Computational notebook: redesigning a 91-residue minibinder against 8-oxo-dGTP diphosphatase

The target is 8-oxo-dGTP diphosphatase from Actinomycetes.

Target sequence: MTVHHVVAGVLVQDGRVLLGHRSPSRRWYPDVWDVVGGHVEPGEDERAALLRELREEIGVEATEVDDEPVLSVRDGDLSLTVHVVRAWRGEPRNVEPEEHDELRWISATEVRSLRLAHPSYADLVERLVGSGADAD
Starting binder sequence: MSKREEKDEFYFYEFILYIRSVATSSDKKYIKKYLETILRNVKSLRENGEFSEDIDEKLEELIDFVENGGYSDKEEFRELVEEFVRKVREE

Predicted starting complex, target first:
Amino acid sequence: MTVHHVVAGVLVQDGRVLLGHRSPSRRWYPDVWDVVGGHVEPGEDERAALLRELREEIGVEATEVDDEPVLSVRDGDLSLTVHVVRAWRGEPRNVEPEEHDELRWISATEVRSLRLAHPSYADLVERLVGSGADAD
Amino acid sequence: MSKREEKDEFYFYEFILYIRSVATSSDKKYIKKYLETILRNVKSLRENGEFSEDIDEKLEELIDFVENGGYSDKEEFRELVEEFVRKVREE
Repeated sequence: MTVHHVVAGVLVQDGRVLLGHRSPSRRWYPDVWDVVGGHVEPGEDERAALLRELREEIGVEATEVDDEPVLSVRDGDLSLTVHVVRAWRGEPRNVEPEEHDELRWISATEVRSLRLAHPSYADLVERLVGSGADAD
Repeated sequence: MSKREEKDEFYFYEFILYIRSVATSSDKKYIKKYLETILRNVKSLRENGEFSEDIDEKLEELIDFVENGGYSDKEEFRELVEEFVRKVREE
């Protein structure tokens, strides 16, 4: 049985985070807002996988990624690790339209109205770009 | 396994990770909202109609569990999710 490791990045800019809307045509878990990421391939380093997924899905080269994840969940042979991305080269664009039908910069106040893929994402976004986050 | 089957399998596990996150959540304020999201997605999978009878039965069990206030028994919800996972993996 293979361990399935999902890694994602949350880009932070100007009091907002970048999220992707999962395509309505996807078989598994369509029509929800999610962080950008994907699976760590066999033999691949987790950071390398994160950088690869960001290039493949939104076309950016991440240059400043927090070492500590902002969310880390392990449940059986499945895991999700989310890291904050603070700087990158390039402009985010939707490179994988079959995966996401929209990318959007989301504020802390907007996030509460969205249908999110994970229950922790609203709190995560509020911690990262809510009014208290500006003091960091 | 074909490239298409490998990609679909990875997306299935993303779905399972998201469902499991609700089962392990202690935040009652958000649990109902995310159970409603799961219900919508499970019903959408059901409407696809590409599943075996065994998979459809497990989808029905998940729908019934959520509609009957399933977040009150997180261990049972988790067990139902794991049965669903096992059935999908067998196909």

The structures are models, and the effect of each mutation is likewise computed from the modelled interface, not measured in an experiment.

1. Predicted binding strength for the tyrosine 11 to isoleucine, arginine 78 to isoleucine mutant is lower than for the working design, which stays as it is. Tyr11, on the binder's first helix, packs against the target's Arg26, Trp28 and Glu99 and hydrogen-bonds to Glu99. Arg78, on the fourth helix, forms a salt bridge with the target's Asp75. The mutant's own contacts are not modelled reliably. Isoleucine carries no charge, so losing the pairing with Asp75 may contribute, but the two mutations are not separated.

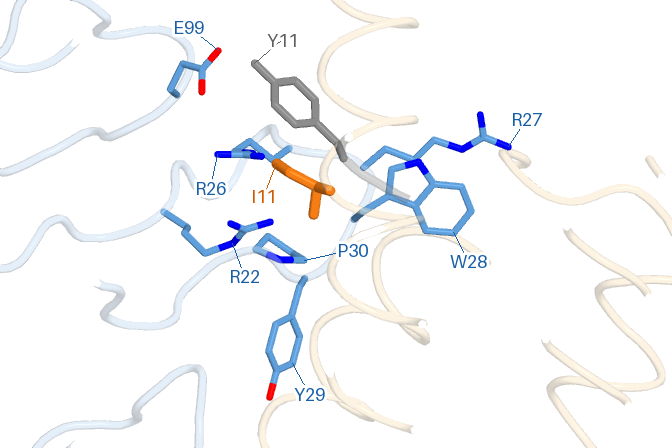
Tyrosine 11 to isoleucine, laid onto the earlier design's pose, with the old side chain in gray, the new one in orange and the target's residues, including Arg26, Trp28 and Glu99, in blue. Only one of the repeated predictions is pictured each time, with dashes for its possible hydrogen bonds; the text follows the consensus of the predictions, so the two can differ.

2. In the lysine 7 to isoleucine, tyrosine 11 to phenylalanine, glutamate 14 to aspartate mutant, the modelled bond with the target is weaker than in the working design, which is kept. All three residues lie on the first helix. Lys7 forms a salt bridge with the target's Glu99, Tyr11 hydrogen-bonds to that same glutamate, and Glu14 pairs with the target's Arg22 and Arg26. No dependable contacts can be read for the replacements. Isoleucine cannot pair with Glu99 and phenylalanine has no hydroxyl, so lost polar contacts are a possible cause, shared among three mutations.

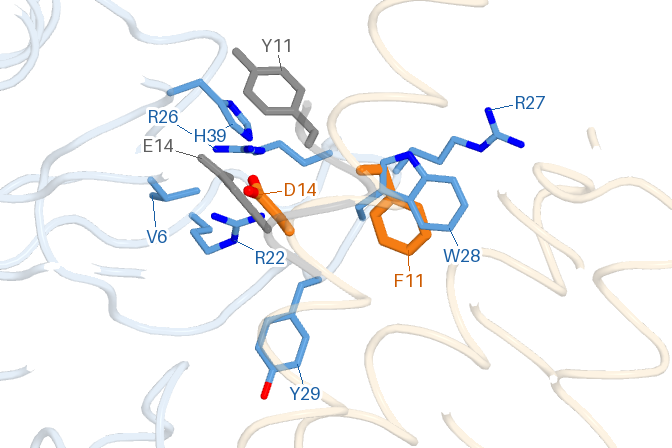
Tyrosine 11 to phenylalanine and glutamate 14 to aspartate, laid onto the earlier design's pose, near the target's Arg22, Arg26 and Trp28.

3. When phenylalanine 12 to asparagine, arginine 20 to methionine and serine 21 to lysine are introduced into the working design, predicted binding to the target declines, and the mutant is set aside. On the first helix, Phe12 packs on the target's Trp28, Arg20 forms a salt bridge with Asp75, and Ser21 rests against His118 and Pro119. The new contacts are uncertain. Methionine cannot replace arginine's charge opposite Asp75, which may account for part of the loss; the contacts do not allow it to be divided further.

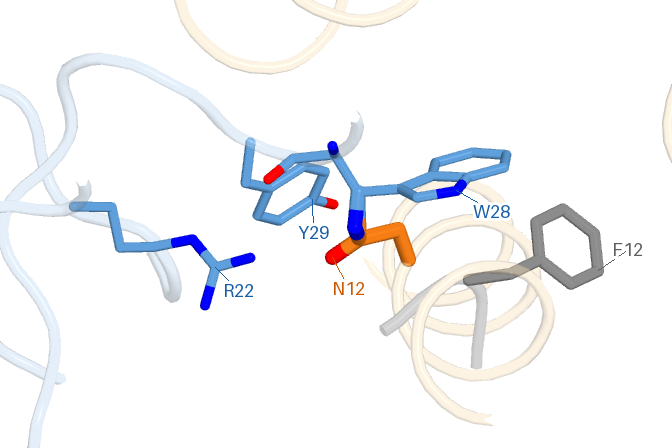
Phenylalanine 12 to asparagine, near the target's Arg22, Trp28 and Tyr29.

4. The aspartate 8 to glutamine, phenylalanine 15 to methionine mutant is set against the working design, and its predicted binding to the target is found to be inferior; the working design remains. Asp8, near the start of the first helix, forms a salt bridge with the target's Arg27 and hydrogen-bonds to Trp28, partly through its own backbone. Phe15 packs on the target's Trp28 and Tyr29. The replacements have no trustworthy modelled contacts. Neutral glutamine gives up the charge pair and methionine gives up an aromatic ring, and either could matter.

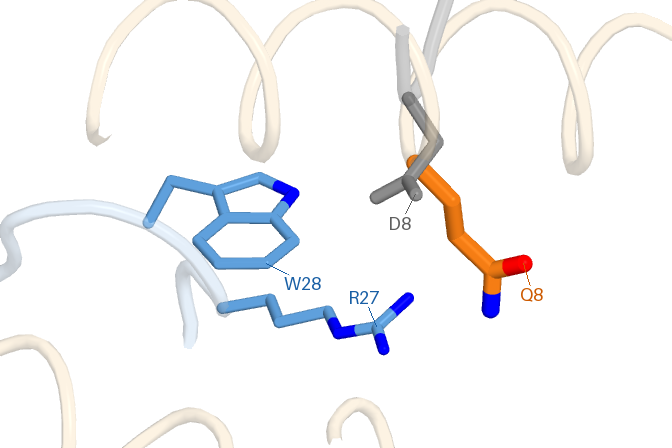
Aspartate 8 to glutamine, laid onto the earlier design's pose, near the target's Arg27 and Trp28.

5. Predicted binding strength for the aspartate 8 to glutamine, phenylalanine 10 to tyrosine mutant is higher than for the working design, and this mutant takes its place. Gln8 now makes only faint contact with the target's Arg27 and Trp28, where Asp8 had a salt bridge. Phe10 packed on the target's His4 and His39; Tyr10 keeps to His39, hydrogen-bonds to it through its backbone, and adds a hydrogen bond to Glu41. Elsewhere, the binder's Arg20 switches its salt bridge from Asp75 to Asp77, Ser25 reaches Pro119 and Tyr30 reaches Arg112, while Lys33 loses a hydrogen bond to the backbone of Leu114 and Tyr34 loses its packing on Leu116. The added polar contact of tyrosine is a likely help, though the pair was tried together.

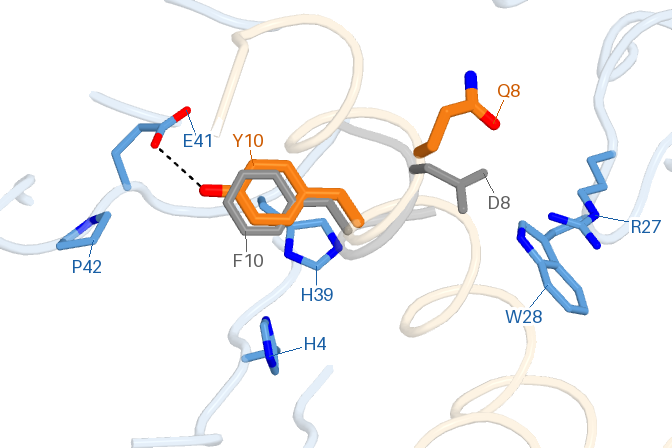
Phenylalanine 10 to tyrosine and aspartate 8 to glutamine, near the target's Trp28, His39 and Glu41.

6. In the tyrosine 13 to threonine, phenylalanine 15 to leucine mutant, the modelled bond with the target is much weaker than in the working design, which carries on. Tyr13, on the first helix, packs on the target's His4 and Leu78; Phe15 packs on Trp28 and Tyr29. Where the new side chains settle is unclear. Both mutations remove an aromatic ring, and the lost packing surface probably costs binding, in shares that cannot be assigned.

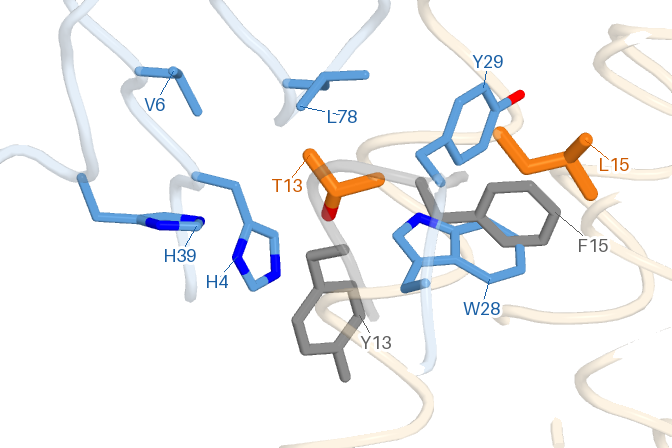
Tyrosine 13 to threonine and phenylalanine 15 to leucine, near the target's His4, Trp28, Tyr29 and Leu78.

7. When tyrosine 10 to phenylalanine, aspartate 27 to glutamate and arginine 89 to leucine are introduced into the working design, predicted binding to the target declines sharply, and the mutations are dropped. The first restores the starting residue, without the hydroxyl. Asp27, in a loop, has only light contact with the target's Pro119 and Asp123, and Arg89, on the fourth helix, forms a salt bridge with Asp77. The mutant's contacts cannot be read with confidence. Leucine cannot keep the charge pair with Asp77, a plausible part of a loss that three mutations share.

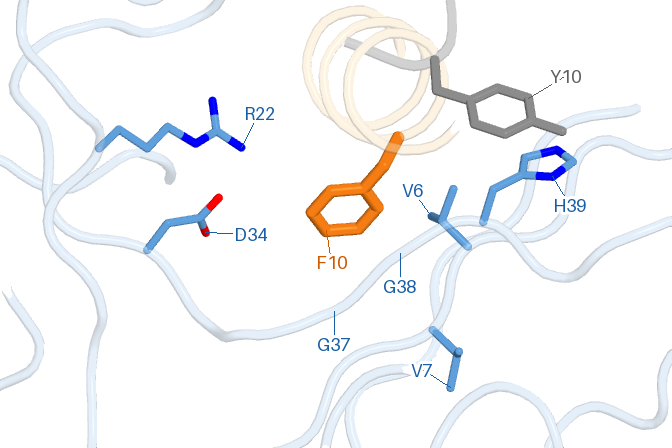
Tyrosine 10 to phenylalanine, near the target's Val6, Arg22 and His39.

8. The phenylalanine 12 to asparagine, glutamate 50 to asparagine, arginine 78 to lysine mutant is set against the working design, and its predicted binding to the target is found to be far inferior; nothing carries forward. Phe12 packs on the target's Trp28, Glu50 sits in a loop with slight contact to Arg27, and Arg78 forms a salt bridge with Asp75. The replacements are not placed reliably. Lysine keeps the positive charge at 78, so the exchange of greasy phenylalanine for polar asparagine beside Trp28 is a likelier contributor, but not an isolated one.

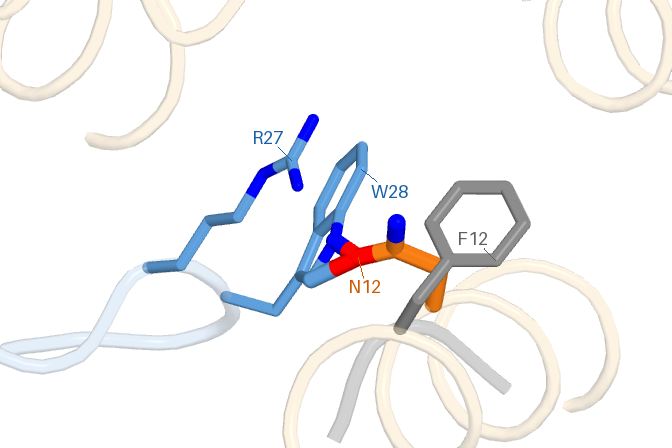
Phenylalanine 12 to asparagine, near the target's Arg27 and Trp28.

9. Predicted binding strength for the tyrosine 11 to histidine, glutamate 14 to glutamine, leucine 17 to valine mutant is much higher than for the working design, and it becomes the new one. All three positions are on the first helix. His11 keeps the packing on the target's Trp28 but not the contacts with Arg26 and Glu99. Gln14 gives up salt bridges with Arg22 and Arg26 and packs on Tyr29. Val17 packs on Asp75 and Leu78, without Leu17's contacts to Ser79 and Leu80. Meanwhile the binder's Tyr10 gains packing on His4, Val6 and Leu78, although Tyr13 and Ile16 leave Leu78 and Tyr18 loses its hydrogen bond to Asp34. The fuller packing of Tyr10 may outweigh the lost polar contacts; no single mutation can claim the gain.

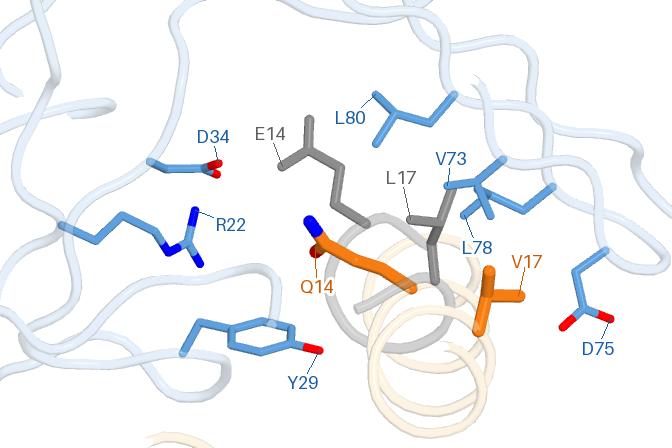
Glutamate 14 to glutamine and leucine 17 to valine, near the target's Arg22, Tyr29, Asp75 and Leu78.

10. In the tyrosine 10 to proline, tyrosine 18 to arginine, tyrosine 34 to tryptophan mutant, the modelled bond with the target is much weaker than in the working design, which stands. Tyr10 packs on the target's His4, Val6, His39 and Leu78. Tyr18 packs on Tyr29, Leu80, Ala117 and His118. Tyr34, on the second helix, packs on Ala117, His118 and Pro119 and hydrogen-bonds to the backbone of Ala117. The new contacts are unresolved. Proline disfavors a helix, so it may disturb the first helix as well as remove a ring, but the other two mutations may also weigh.

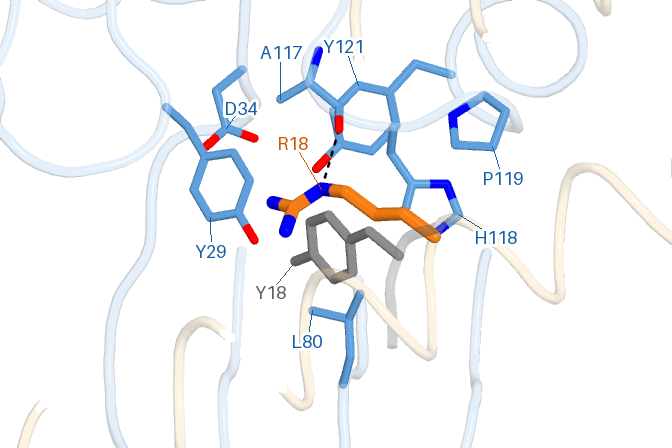
Tyrosine 18 to arginine, near the target's Tyr29, Leu80, Ala117 and His118.

11. When phenylalanine 12 to leucine and phenylalanine 15 to serine are introduced into the working design, predicted binding to the target declines sharply, and the mutant is discarded. Both phenylalanines pack on the target's Trp28, and Phe15 also meets Tyr29. The model gives no firm contacts for the replacements. Serine is small and polar, a poor substitute for a ring beside two aromatic residues, which may explain much of the loss; leucine's share is unknown.

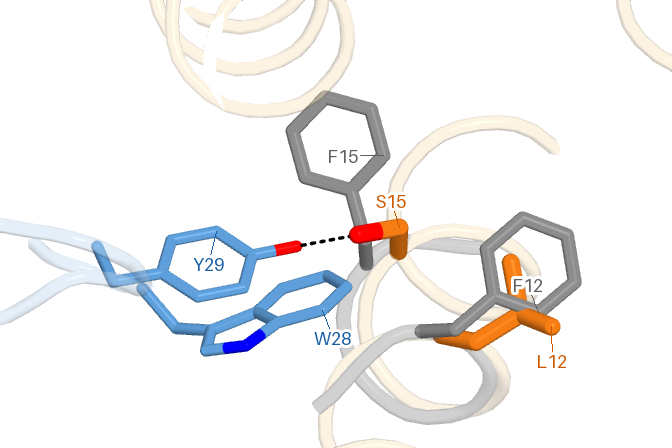
Phenylalanine 15 to serine and phenylalanine 12 to leucine, near the target's Trp28 and Tyr29.

12. The tyrosine 18 to phenylalanine, lysine 33 to glutamate mutant is set against the working design, and its predicted binding to the target is found to be far inferior; the working design is unchanged. Tyr18 packs on the target's Tyr29, Leu80, Ala117 and His118. Lys33, on the second helix, packs on Ser113 and Leu114. The mutant's contacts stay uncertain. Phenylalanine keeps the ring, and Tyr18 shows no hydrogen bond at this stage, so the contacts do not explain so large a loss.

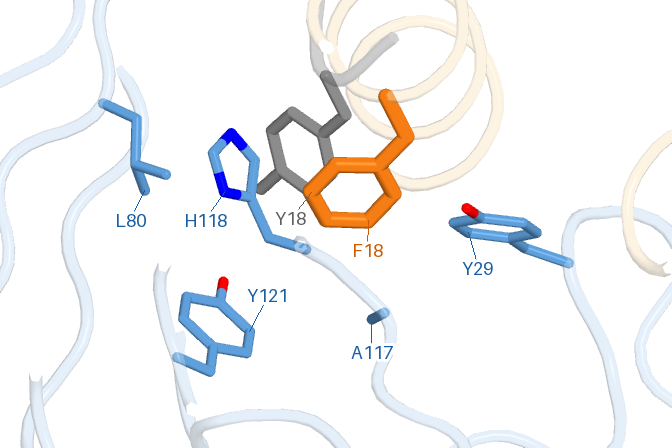
Tyrosine 18 to phenylalanine, near the target's Tyr29, Leu80, Ala117 and His118.

13. Predicted binding strength for the arginine 40 to lysine, asparagine 48 to glutamate mutant is higher than for the working design, and it is carried forward. Both residues are on the second helix. Arg40 formed a salt bridge with the target's Asp31 and packed on Arg115 despite the like charge; Lys40 keeps only the unfavorable closeness to Arg115. Asn48 had no steady contact, whereas Glu48 forms a salt bridge with Arg27. The binder's Lys7 loses its salt bridge with Glu99, Phe12 its packing on Trp28, and Phe15 its packing on Tyr29. The new pairing of opposite charges at Arg27 is the clearest candidate for the gain, though the mutations are not separated.

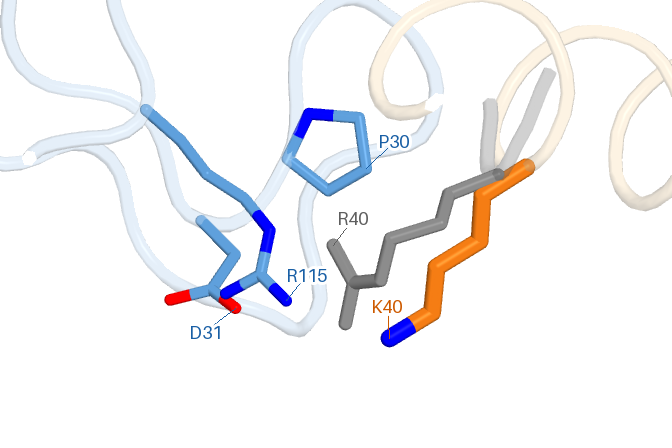
Arginine 40 to lysine, near the target's Pro30, Asp31 and Arg115.

14. In the tyrosine 18 to alanine, asparagine 41 to leucine mutant, the modelled bond with the target is much weaker than in the working design, which is retained. In the working design, Tyr18 still packs on the target's Tyr29, Leu80, Ala117 and His118. Asn41, on the second helix, hydrogen-bonds through its side chain to the backbone of Arg27 and Tyr29 and packs on Pro30. The replacements' contacts are unsettled. Alanine lacks the ring and leucine cannot form hydrogen bonds with its side chain, so both mutations could plausibly hurt.

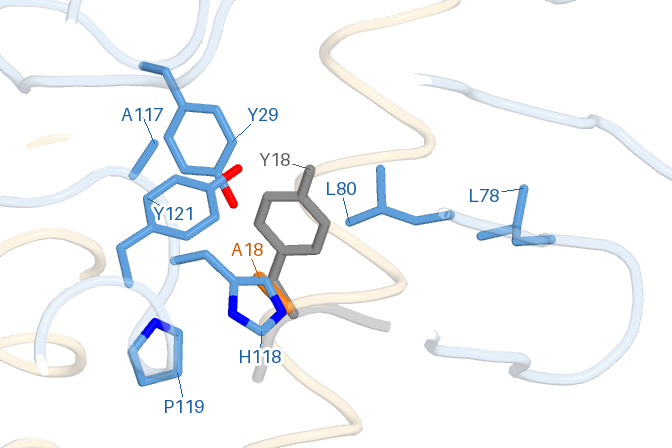
Tyrosine 18 to alanine, near the target's Tyr29, Leu80, Ala117 and His118.

15. When valine 17 to methionine, leucine 35 to alanine and serine 44 to asparagine are introduced into the working design, predicted binding to the target declines sharply, and the mutations are not kept. The binder shifts on the target. Met17 trades Val17's contact with Asp75 for Val73, Arg74, Leu80 and His118, and keeps Leu78. Asn44 newly packs on Arg27 and Trp28 and hydrogen-bonds to the backbone of Arg27; position 35 has no steady contact before or after. Tyr13 gains Gly76 and Leu78, but Tyr10 loses Val6, Phe15 loses Trp28, Tyr18 loses Leu80, and the binder's Glu9 comes near the like-charged Asp77. The lost aromatic packing may outweigh the new contacts, a reminder that more contacts need not mean stronger predicted binding.

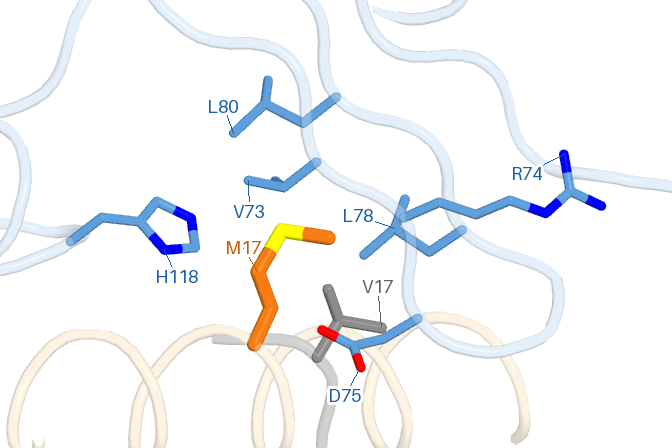
Valine 17 to methionine, near the target's Val73, Asp75, Leu78 and Leu80.

16. The tyrosine 30 to methionine, arginine 89 to glutamine mutant is set against the working design, and its predicted binding to the target is found to be far inferior, so the working design stays. Tyr30, on the second helix, packs on the target's Arg112, Leu116 and Ala122, and its side chain hydrogen-bonds to the backbone of Leu114 and Leu116. Arg89 no longer has a steady contact. The new contacts cannot be trusted in detail. Methionine cannot supply tyrosine's hydrogen bonds, a likely reason for the loss, though the change at 89 is not ruled out.

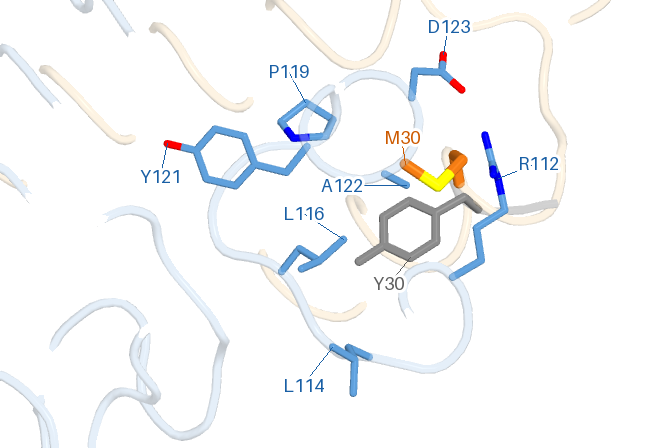
Tyrosine 30 to methionine, laid onto the earlier design's pose, near the target's Arg112, Leu114, Leu116 and Ala122.

The best design overall is the mutant from paragraph 13, with a predicted affinity far better than the start. It carries glutamine 8, tyrosine 10, histidine 11, glutamine 14, valine 17, lysine 40 and glutamate 48.

Final binder sequence: MSKREEKQEYHFYQFIVYIRSVATSSDKKYIKKYLETILKNVKSLREEGEFSEDIDEKLEELIDFVENGGYSDKEEFRELVEEFVRKVREE

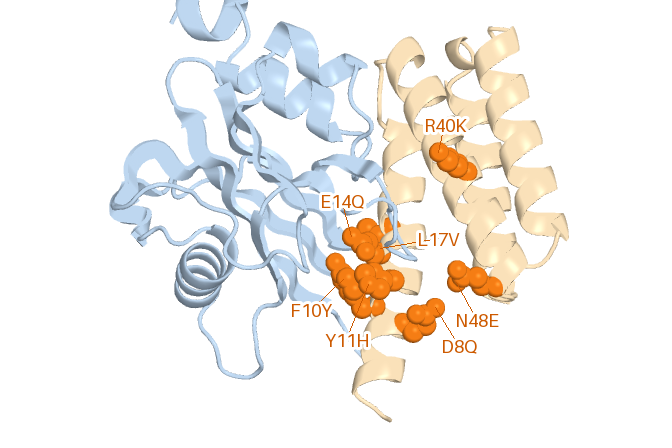
The whole final complex, with the target in pale blue, the binder in pale orange and the side chains that differ from the start as orange spheres.

What this target wants from a binder, as far as the predictions go, is a first helix rich in aromatic residues. Tyrosine is favored at 10, against the target's His4, Val6, His39 and Leu78, and at 18, against Tyr29, Leu80, Ala117 and His118. Phenylalanine is favored at 15, beside Trp28; methionine, leucine and serine there all appear in weaker mutants. Position 11 suits histidine in the final setting, and position 17 suits compact valine. Arginine 20 offers a charge partner for Asp75.

The second helix needs side chains that both pack and hydrogen-bond: Tyr30 and Tyr34 along the target's 112 to 122 stretch, and Asn41 at the backbone of Arg27 and Tyr29. Near its end, an acid at 48 suits Arg27.

The predictions advise against proline at 10, against small or polar replacements for the aromatic residues at 12, 13, 15 and 18, and against a shift that trades their packing for new contacts elsewhere. They do not favor keeping every salt bridge: those of Asp8, Glu14 and Arg40 disappear in mutants that are predicted to bind better. Because every mutant combines at least two mutations, these are preferences for whole combinations, and the role of any single position remains an inference.